Student: What is the starting design, and how does it sit on its target, a DUF4412 domain-containing protein from Actinomycetota?

Target: MNSSSPPFSAEQIRMGTPDGHTLDIVTTREGEVVDRRRTIYFDPDETSVSMRLAPLSDAGVLDAEAMEARTTWADLRDHAVYPEETTTVTEETIDTPLGSLACTRYDVASGETTLAYWFAATHPGMPVRSATLSDGVEVEVTTVVAISRTVAEGKS

Starting minibinder: MKSPAKQLYEASPYGPIEYLFREGMEDGIDAGIEFLENEDLSEYSENTQEFAKKYLKVLKRKKAEQ

Folding the sequences together gives this model.
Amino acid sequence: MNSSSPPFSAEQIRMGTPDGHTLDIVTTREGEVVDRRRTIYFDPDETSVSMRLAPLSDAGVLDAEAMEARTTWADLRDHAVYPEETTTVTEETIDTPLGSLACTRYDVASGETTLAYWFAATHPGMPVRSATLSDGVEVEVTTVVAISRTVAEGKS
Amino acid sequence: MKSPAKQLYEASPYGPIEYLFREGMEDGIDAGIEFLENEDLSEYSENTQEFAKKYLKVLKRKKAEQ
Repeated sequence: MNSSSPPFSAEQIRMGTPDGHTLDIVTTREGEVVDRRRTIYFDPDETSVSMRLAPLSDAGVLDAEAMEARTTWADLRDHAVYPEETTTVTEETIDTPLGSLACTRYDVASGETTLAYWFAATHPGMPVRSATLSDGVEVEVTTVVAISRTVAEGKS
Repeated sequence: MKSPAKQLYEASPYGPIEYLFREGMEDGIDAGIEFLENEDLSEYSENTQEFAKKYLKVLKRKKAEQ
């Protein structure tokens, strides 16, 4: 079974994820917000990075206890590998909350569902947009709505 | 049958920690607890397994506090 090349190398993801790199992520289902979360990447080294994940309330305030974990850049790279026989790769410019972004789009057929991922070279790492399509309609959409930098006290 | 969101995270650079975190809260606390109790963690890295176990404990504590 042949697999696609990942959209970014581990080094590209590392260079795109400086200490304190923060993503706010929103998922909608049929136009309704069903999930809001924040992921903060911190204490990166050559091979790995720590993550702090927390849900956000409707007001954008963290409303639950944050979870922490550590992952590797290689792991992050390897999660964007799709079967070539079910995957179509195209180029598409989309309007996102981060601006108008030129993306490489992966469409992965999975039964009657298509999973679409938009990777922007200007934001190596997580797709800037992803969607689940049923009968050509985006029934669930996940969007990176903000990128910021959180100043951590981890230096001390 | 896996949900479309689960298939998306398993095959994407979101990584397993983002995946487990979302599945643990997407459909409410009861569904999250059920998911984490039934997910086969053996294919995940040690750090990811540790995260899943910690997260399950947090969800159960929150449920008990209701």

Tutor: All structures and binding changes here are computed, not measured. The binder's second helix lies across the target's strands, with Ile17 and Phe21 against target Leu53 and Glu18 paired with target Arg37. Its first helix and the following loop sit near target His79 and Tyr117, while its fourth helix covers target Met67.

Student: Binder Pro4 rests on target Thr132. With serine in its place, is binding up, down or flat?

Tutor: Flat, as predicted. Serine makes no lasting contact, so the proline's contact probably matters little.

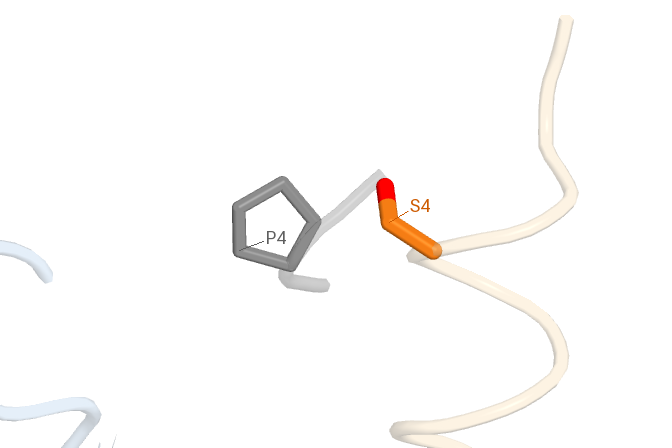
Serine in place of Pro4, with the old side chain gray and the new orange; target residues, blue elsewhere, are too distant to draw. The close-ups each come from a single predicted structure, whose polar contacts are dashed; a bond that most other predictions lack is treated as absent in the text.

Student: Binder Ser12 touches target Tyr117 and shares a backbone hydrogen bond with target His79. Would lysine in its place be a step backward?

Tutor: No, the prediction is more like standing still. The Tyr117 contact goes, but a backbone bond to His79 survives, perhaps because it needs no particular side chain.

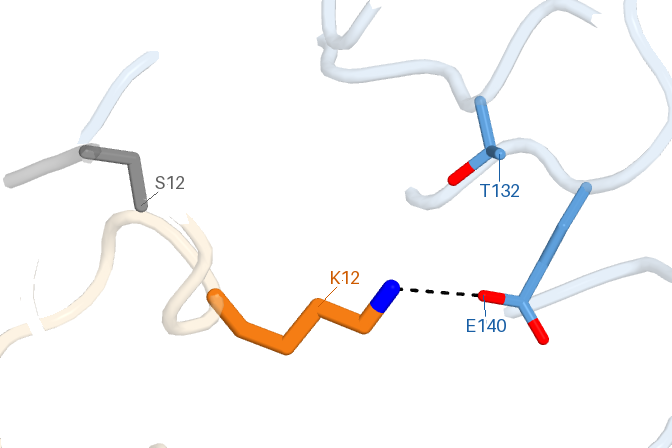
Lysine in place of Ser12, with target Thr132 and Glu140.

Student: Binder Gly15 grazes target His79. With leucine in its place, is binding more or less avid?

Tutor: Far less avid, the model says. No reliable pose emerges, so contacts cannot explain it. The loop may need glycine's small size or backbone freedom.

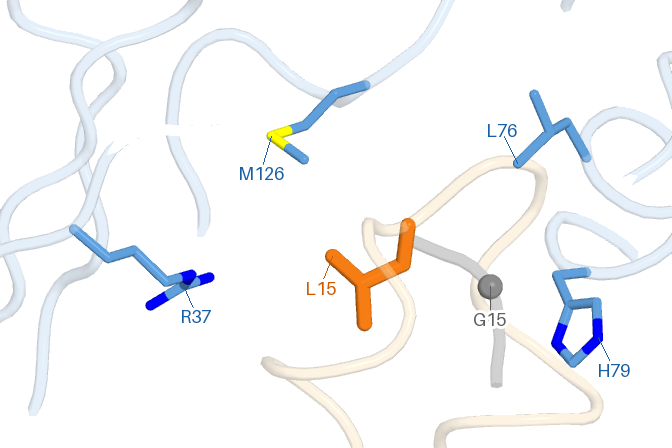
Leucine in place of Gly15, overlaid on the earlier pose with target Leu76 and His79.

Student: Binder Phe21 lies against target Arg37, Leu53, Ala54, Pro55 and Met67. Up, down or flat for tyrosine in its place?

Tutor: Predicted binding is up, and Tyr21 enters the baseline. The ring keeps all those partners except Pro55, and the binder shifts, bringing its Pro16 against target Asp75. The new seating may help, though no single contact explains the gain.

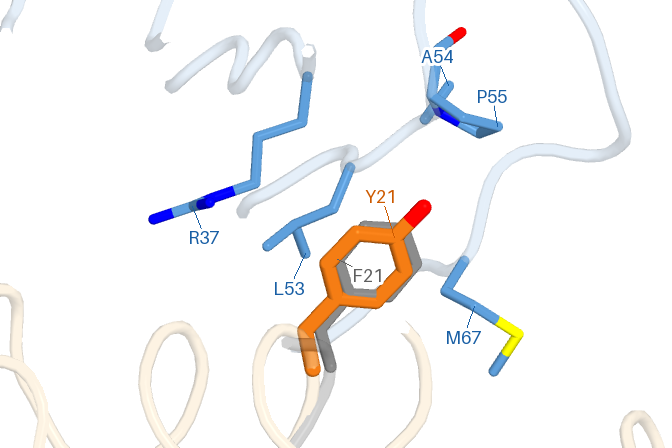
Tyrosine in place of Phe21, with target Arg37, Leu53 and Met67.

Student: Binder Pro16 touches target Asp75 and His79, while Glu18 bonds to target Arg37 and Thr39. Would leucine in place of Pro16 plus aspartate in place of Glu18 be a step backward?

Tutor: Yes, predicted binding worsens greatly. Leu16 only brushes His79, and Asp18 keeps just the Arg37 salt bridge. Either mutation could be responsible.

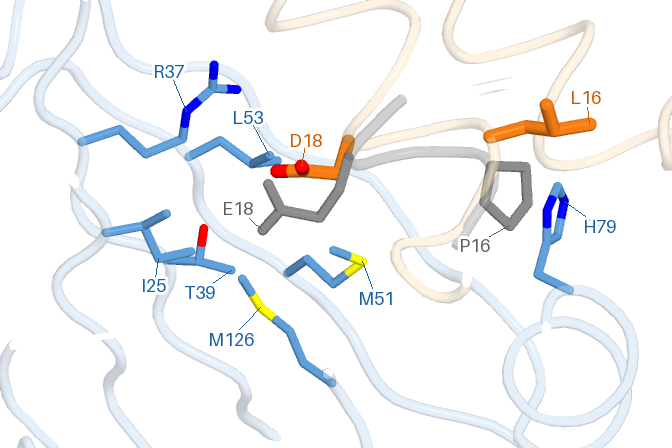
Leucine and aspartate in place of Pro16 and Glu18, with target Arg37, Thr39 and His79.

Student: Binder Met25 leans on target Pro55. With arginine in its place, is binding more or less avid?

Tutor: Apparently neither; computed binding looks unchanged. Arginine keeps Pro55 and adds a salt bridge to target Asp35, perhaps offset by the cost of shedding water.

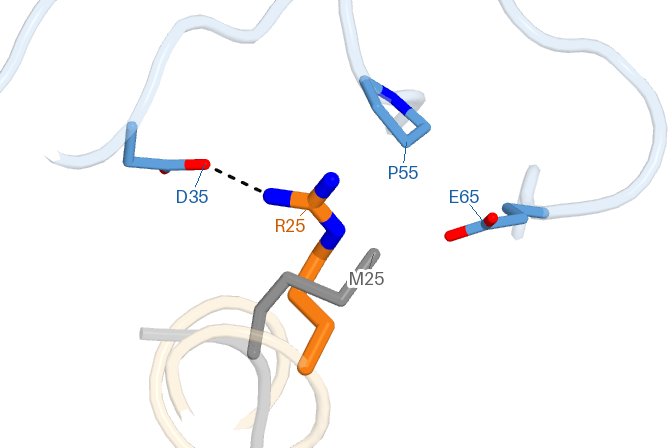
Arginine in place of Met25, with target Asp35 and Pro55.

Student: Binder Tyr55 covers target Met67. Up, down or flat for phenylalanine in its place?

Tutor: Flat, in the model. The ring still covers Met67, suggesting the hydroxyl is dispensable.

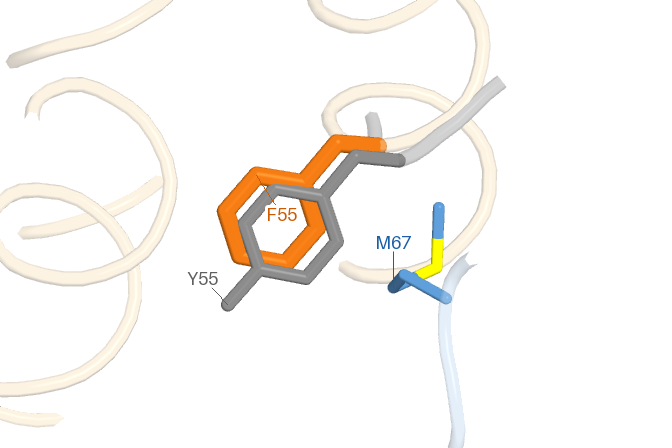
Phenylalanine in place of Tyr55, with target Met67.

Student: Binder Tyr9 has a backbone hydrogen bond to target Tyr117, and Glu10 skims target Ser110 and Leu115. Would leucine in place of Tyr9 plus threonine in place of Glu10 be a setback?

Tutor: No, predicted binding stands still. Leu9 meets Ser110 and Thr10 has no stable partner, so neither original side chain seems essential.

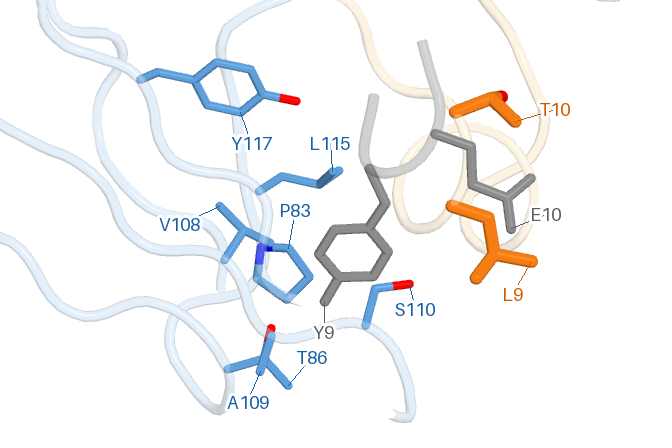
Leucine and threonine in place of Tyr9 and Glu10, with target Ser110, Leu115 and Tyr117.

Student: Binder Phe51 sits on target Met67 and Ala69, while binder Arg61 has no lasting contact. With leucine in place of Phe51 and aspartate in place of Arg61, is binding more or less avid?

Tutor: Far less avid, by prediction, with no trustworthy pose. Losing the ring could hurt, as could putting aspartate in a helix, but this mutant cannot separate them.

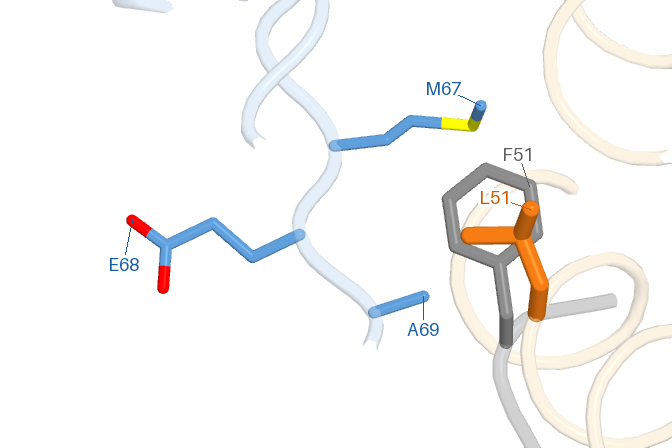
Leucine in place of Phe51, with target Met67, Glu68 and Ala69.

Student: Besides its two bonds, binder Glu18 touches target Met51, Leu53 and Met126. Up, down or flat for aspartate in its place, alone?

Tutor: Down, in the prediction. The salt bridge to target Arg37 stays, but the packing and the bond to target Thr39 vanish, so glutamate's extra reach probably matters. The earlier double mutant fares worse still, suggesting that binder Leu16 adds harm.

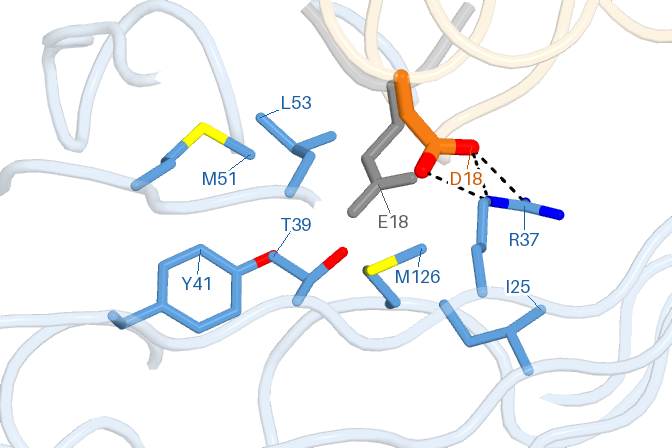
Aspartate in place of Glu18, with target Arg37, Thr39 and Leu53.

Student: In the baseline, binder Arg22 only brushes target Thr27, Arg37 and Thr142. Would tyrosine in its place be a step backward?

Tutor: Yes, modelled binding worsens, although tyrosine meets target Asp35 and Arg37 and hydrogen-bonds to target Glu140. Those contacts don't explain the loss; a positive charge near Glu140 may be useful.

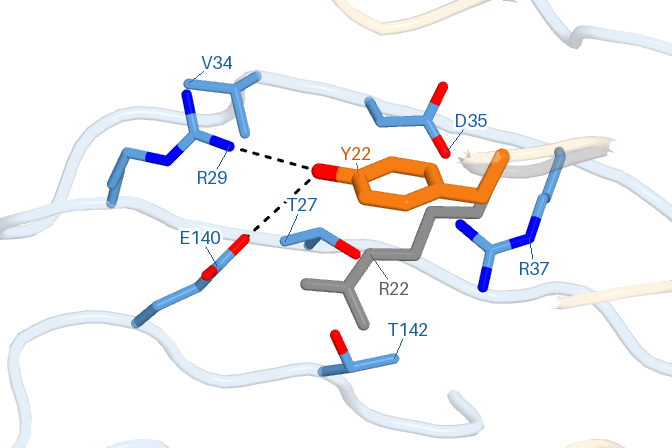
Tyrosine in place of Arg22, with target Asp35, Arg37 and Glu140.

Student: Binder Tyr14 lies on target Met126, Pro127 and Thr142, bonding to Pro127's backbone. With asparagine in its place, is binding more or less avid?

Tutor: Neither, as computed. The pose shifts and asparagine hydrogen-bonds to target Tyr41, which may help offset the lost packing.

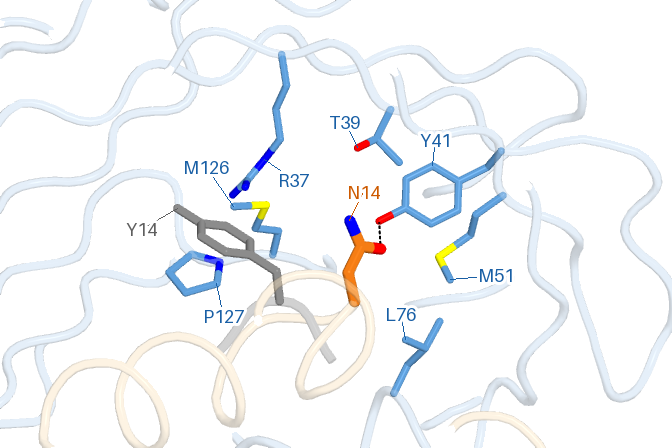
Asparagine in place of Tyr14, with target Tyr41, Met126 and Pro127.

Student: Binder Glu26 pairs with target Arg29 but sits near the like-charged target Glu140. Up, down or flat for isoleucine in its place?

Tutor: Up, the model says, and Ile26 joins the baseline. It nestles against target Thr27, Val34 and Asp35. That packing and the relief of repulsion probably outweigh the lost salt bridge.

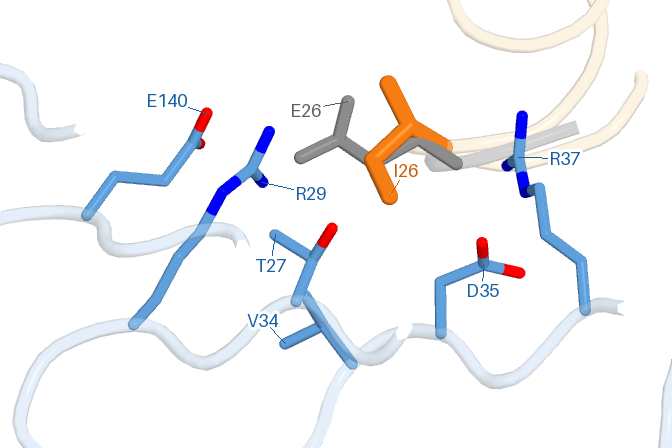
Isoleucine in place of Glu26, with target Thr27, Arg29, Val34 and Glu140.

Student: Would leucine in place of binder Tyr55, over target Met67, be a step backward?

Tutor: No, expected binding holds level. Leucine reaches Met67 too, so a ring seems unnecessary.

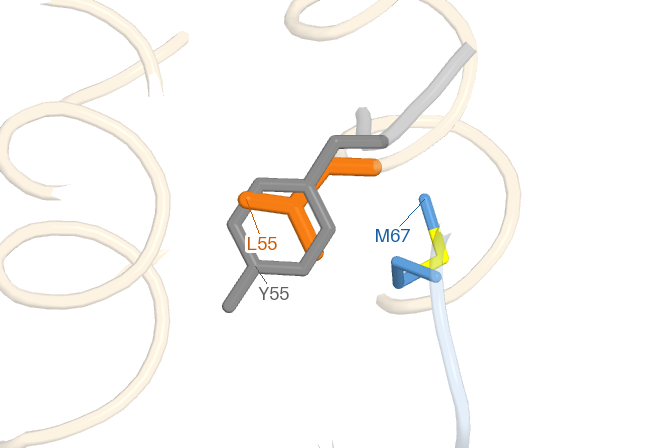
Leucine in place of Tyr55, with target Met67.

Student: Binder Arg22 now pairs with target Glu140, and Ile26 occupies the patch around target Val34. With histidine in place of Arg22 and lysine in place of Ile26, is binding more or less avid?

Tutor: Less avid, by prediction. Histidine trades the salt bridge for contacts with target Thr27 and Arg37, while lysine loses the packing and puts positive charge near target Arg29. Either could contribute.

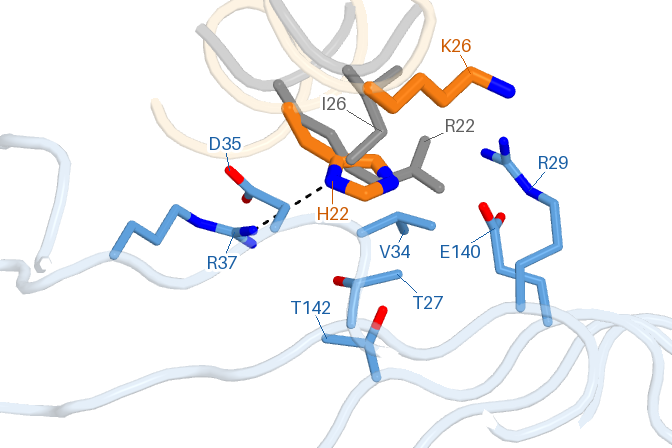
Histidine and lysine in place of Arg22 and Ile26, with target Arg29, Arg37 and Glu140.

Student: Binder Ser12 has its backbone bond to target His79, and Met25 now touches target Asp35. Up, down or flat for lysine in place of Ser12 plus arginine in place of Met25?

Tutor: Predicted binding is up, and both enter the baseline. Lys12 keeps the backbone bond, Arg25 forms a salt bridge with Asp35 and touches target Pro55, and binder Tyr21 bonds to target Glu65's backbone. Each mutation alone is neutral on an earlier baseline, so the gain may depend on their pairing or on binder Ile26.

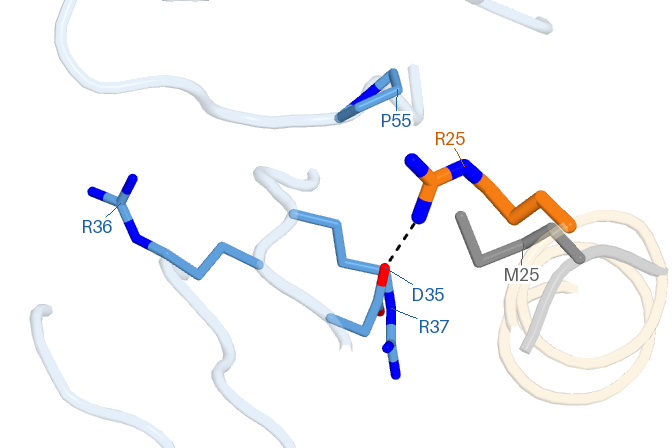
Arginine in place of Met25, with target Asp35 and Pro55.

Student: On this baseline, would leucine in place of binder Tyr55, still over target Met67, be a setback?

Tutor: No, the prediction again stands still. Leucine keeps the Met67 contact, which seems sufficient.

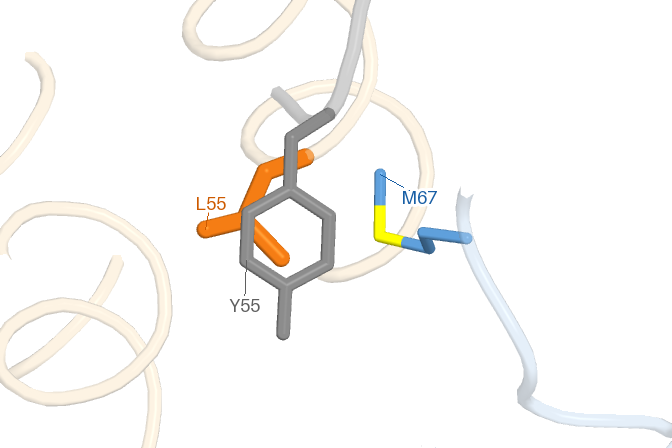
Leucine in place of Tyr55, beside target Met67.

Student: Binder Pro13 rests on target Tyr117. With asparagine in its place, is binding more or less avid?

Tutor: Apparently neither, in the model. Asparagine merely skims target His79, Tyr117 and Ser130, so the proline's packing probably adds little.

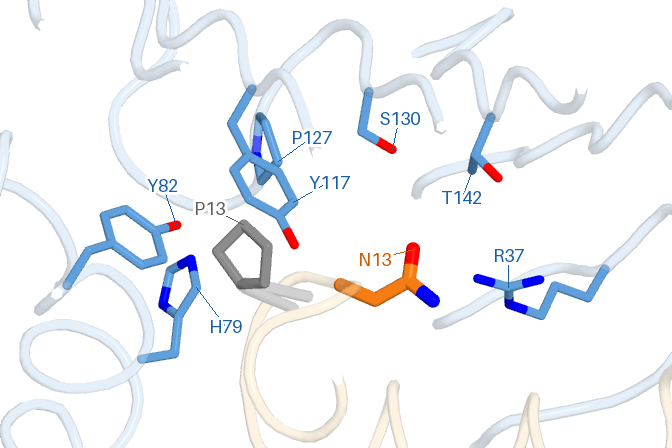
Asparagine in place of Pro13, with target His79, Tyr117 and Ser130.

Student: Which design comes out best?

Tutor: The one carrying Lys12, Tyr21, Arg25 and Ile26. It has a confidently modelled interface and is predicted to bind far better than the start.

Final design: MKSPAKQLYEAKPYGPIEYLYREGRIDGIDAGIEFLENEDLSEYSENTQEFAKKYLKVLKRKKAEQ

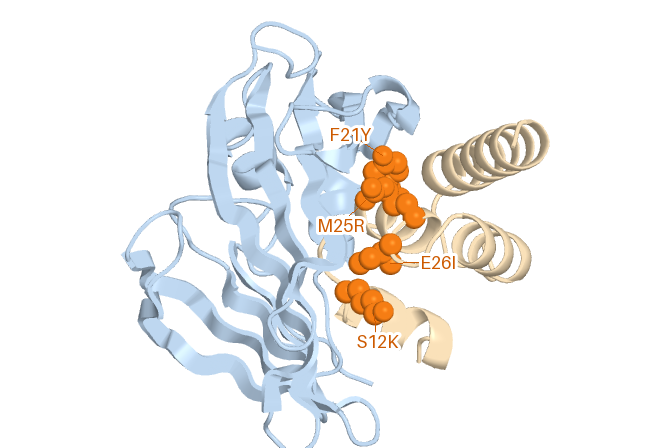
The final complex, target pale blue and binder pale orange, with the changed side chains as orange spheres.

Student: What does this target want from a binder?

Tutor: The predictions favor a second helix that sets Ile17 and Tyr21 against target Leu53, with a glutamate at binder position 18 long enough to reach both target Arg37 and Thr39. They favor binder Arg22 near target Glu140, a nonpolar residue at 26 against target Val34 and, in company with Lys12, Arg25 facing target Asp35. The fourth helix covers target Met67 with Phe51 and a hydrophobic side chain at 55, aromatic or not.

Binder positions 4, 9, 10, 13 and 14 tolerate the replacements tried. The predictions argue against leucine at 15, a shorter acid at 18 and tyrosine at 22. They also disfavor Leu16 with Asp18, Leu51 with Asp61, and His22 with Lys26, though the last two pairs leave the individual blame open.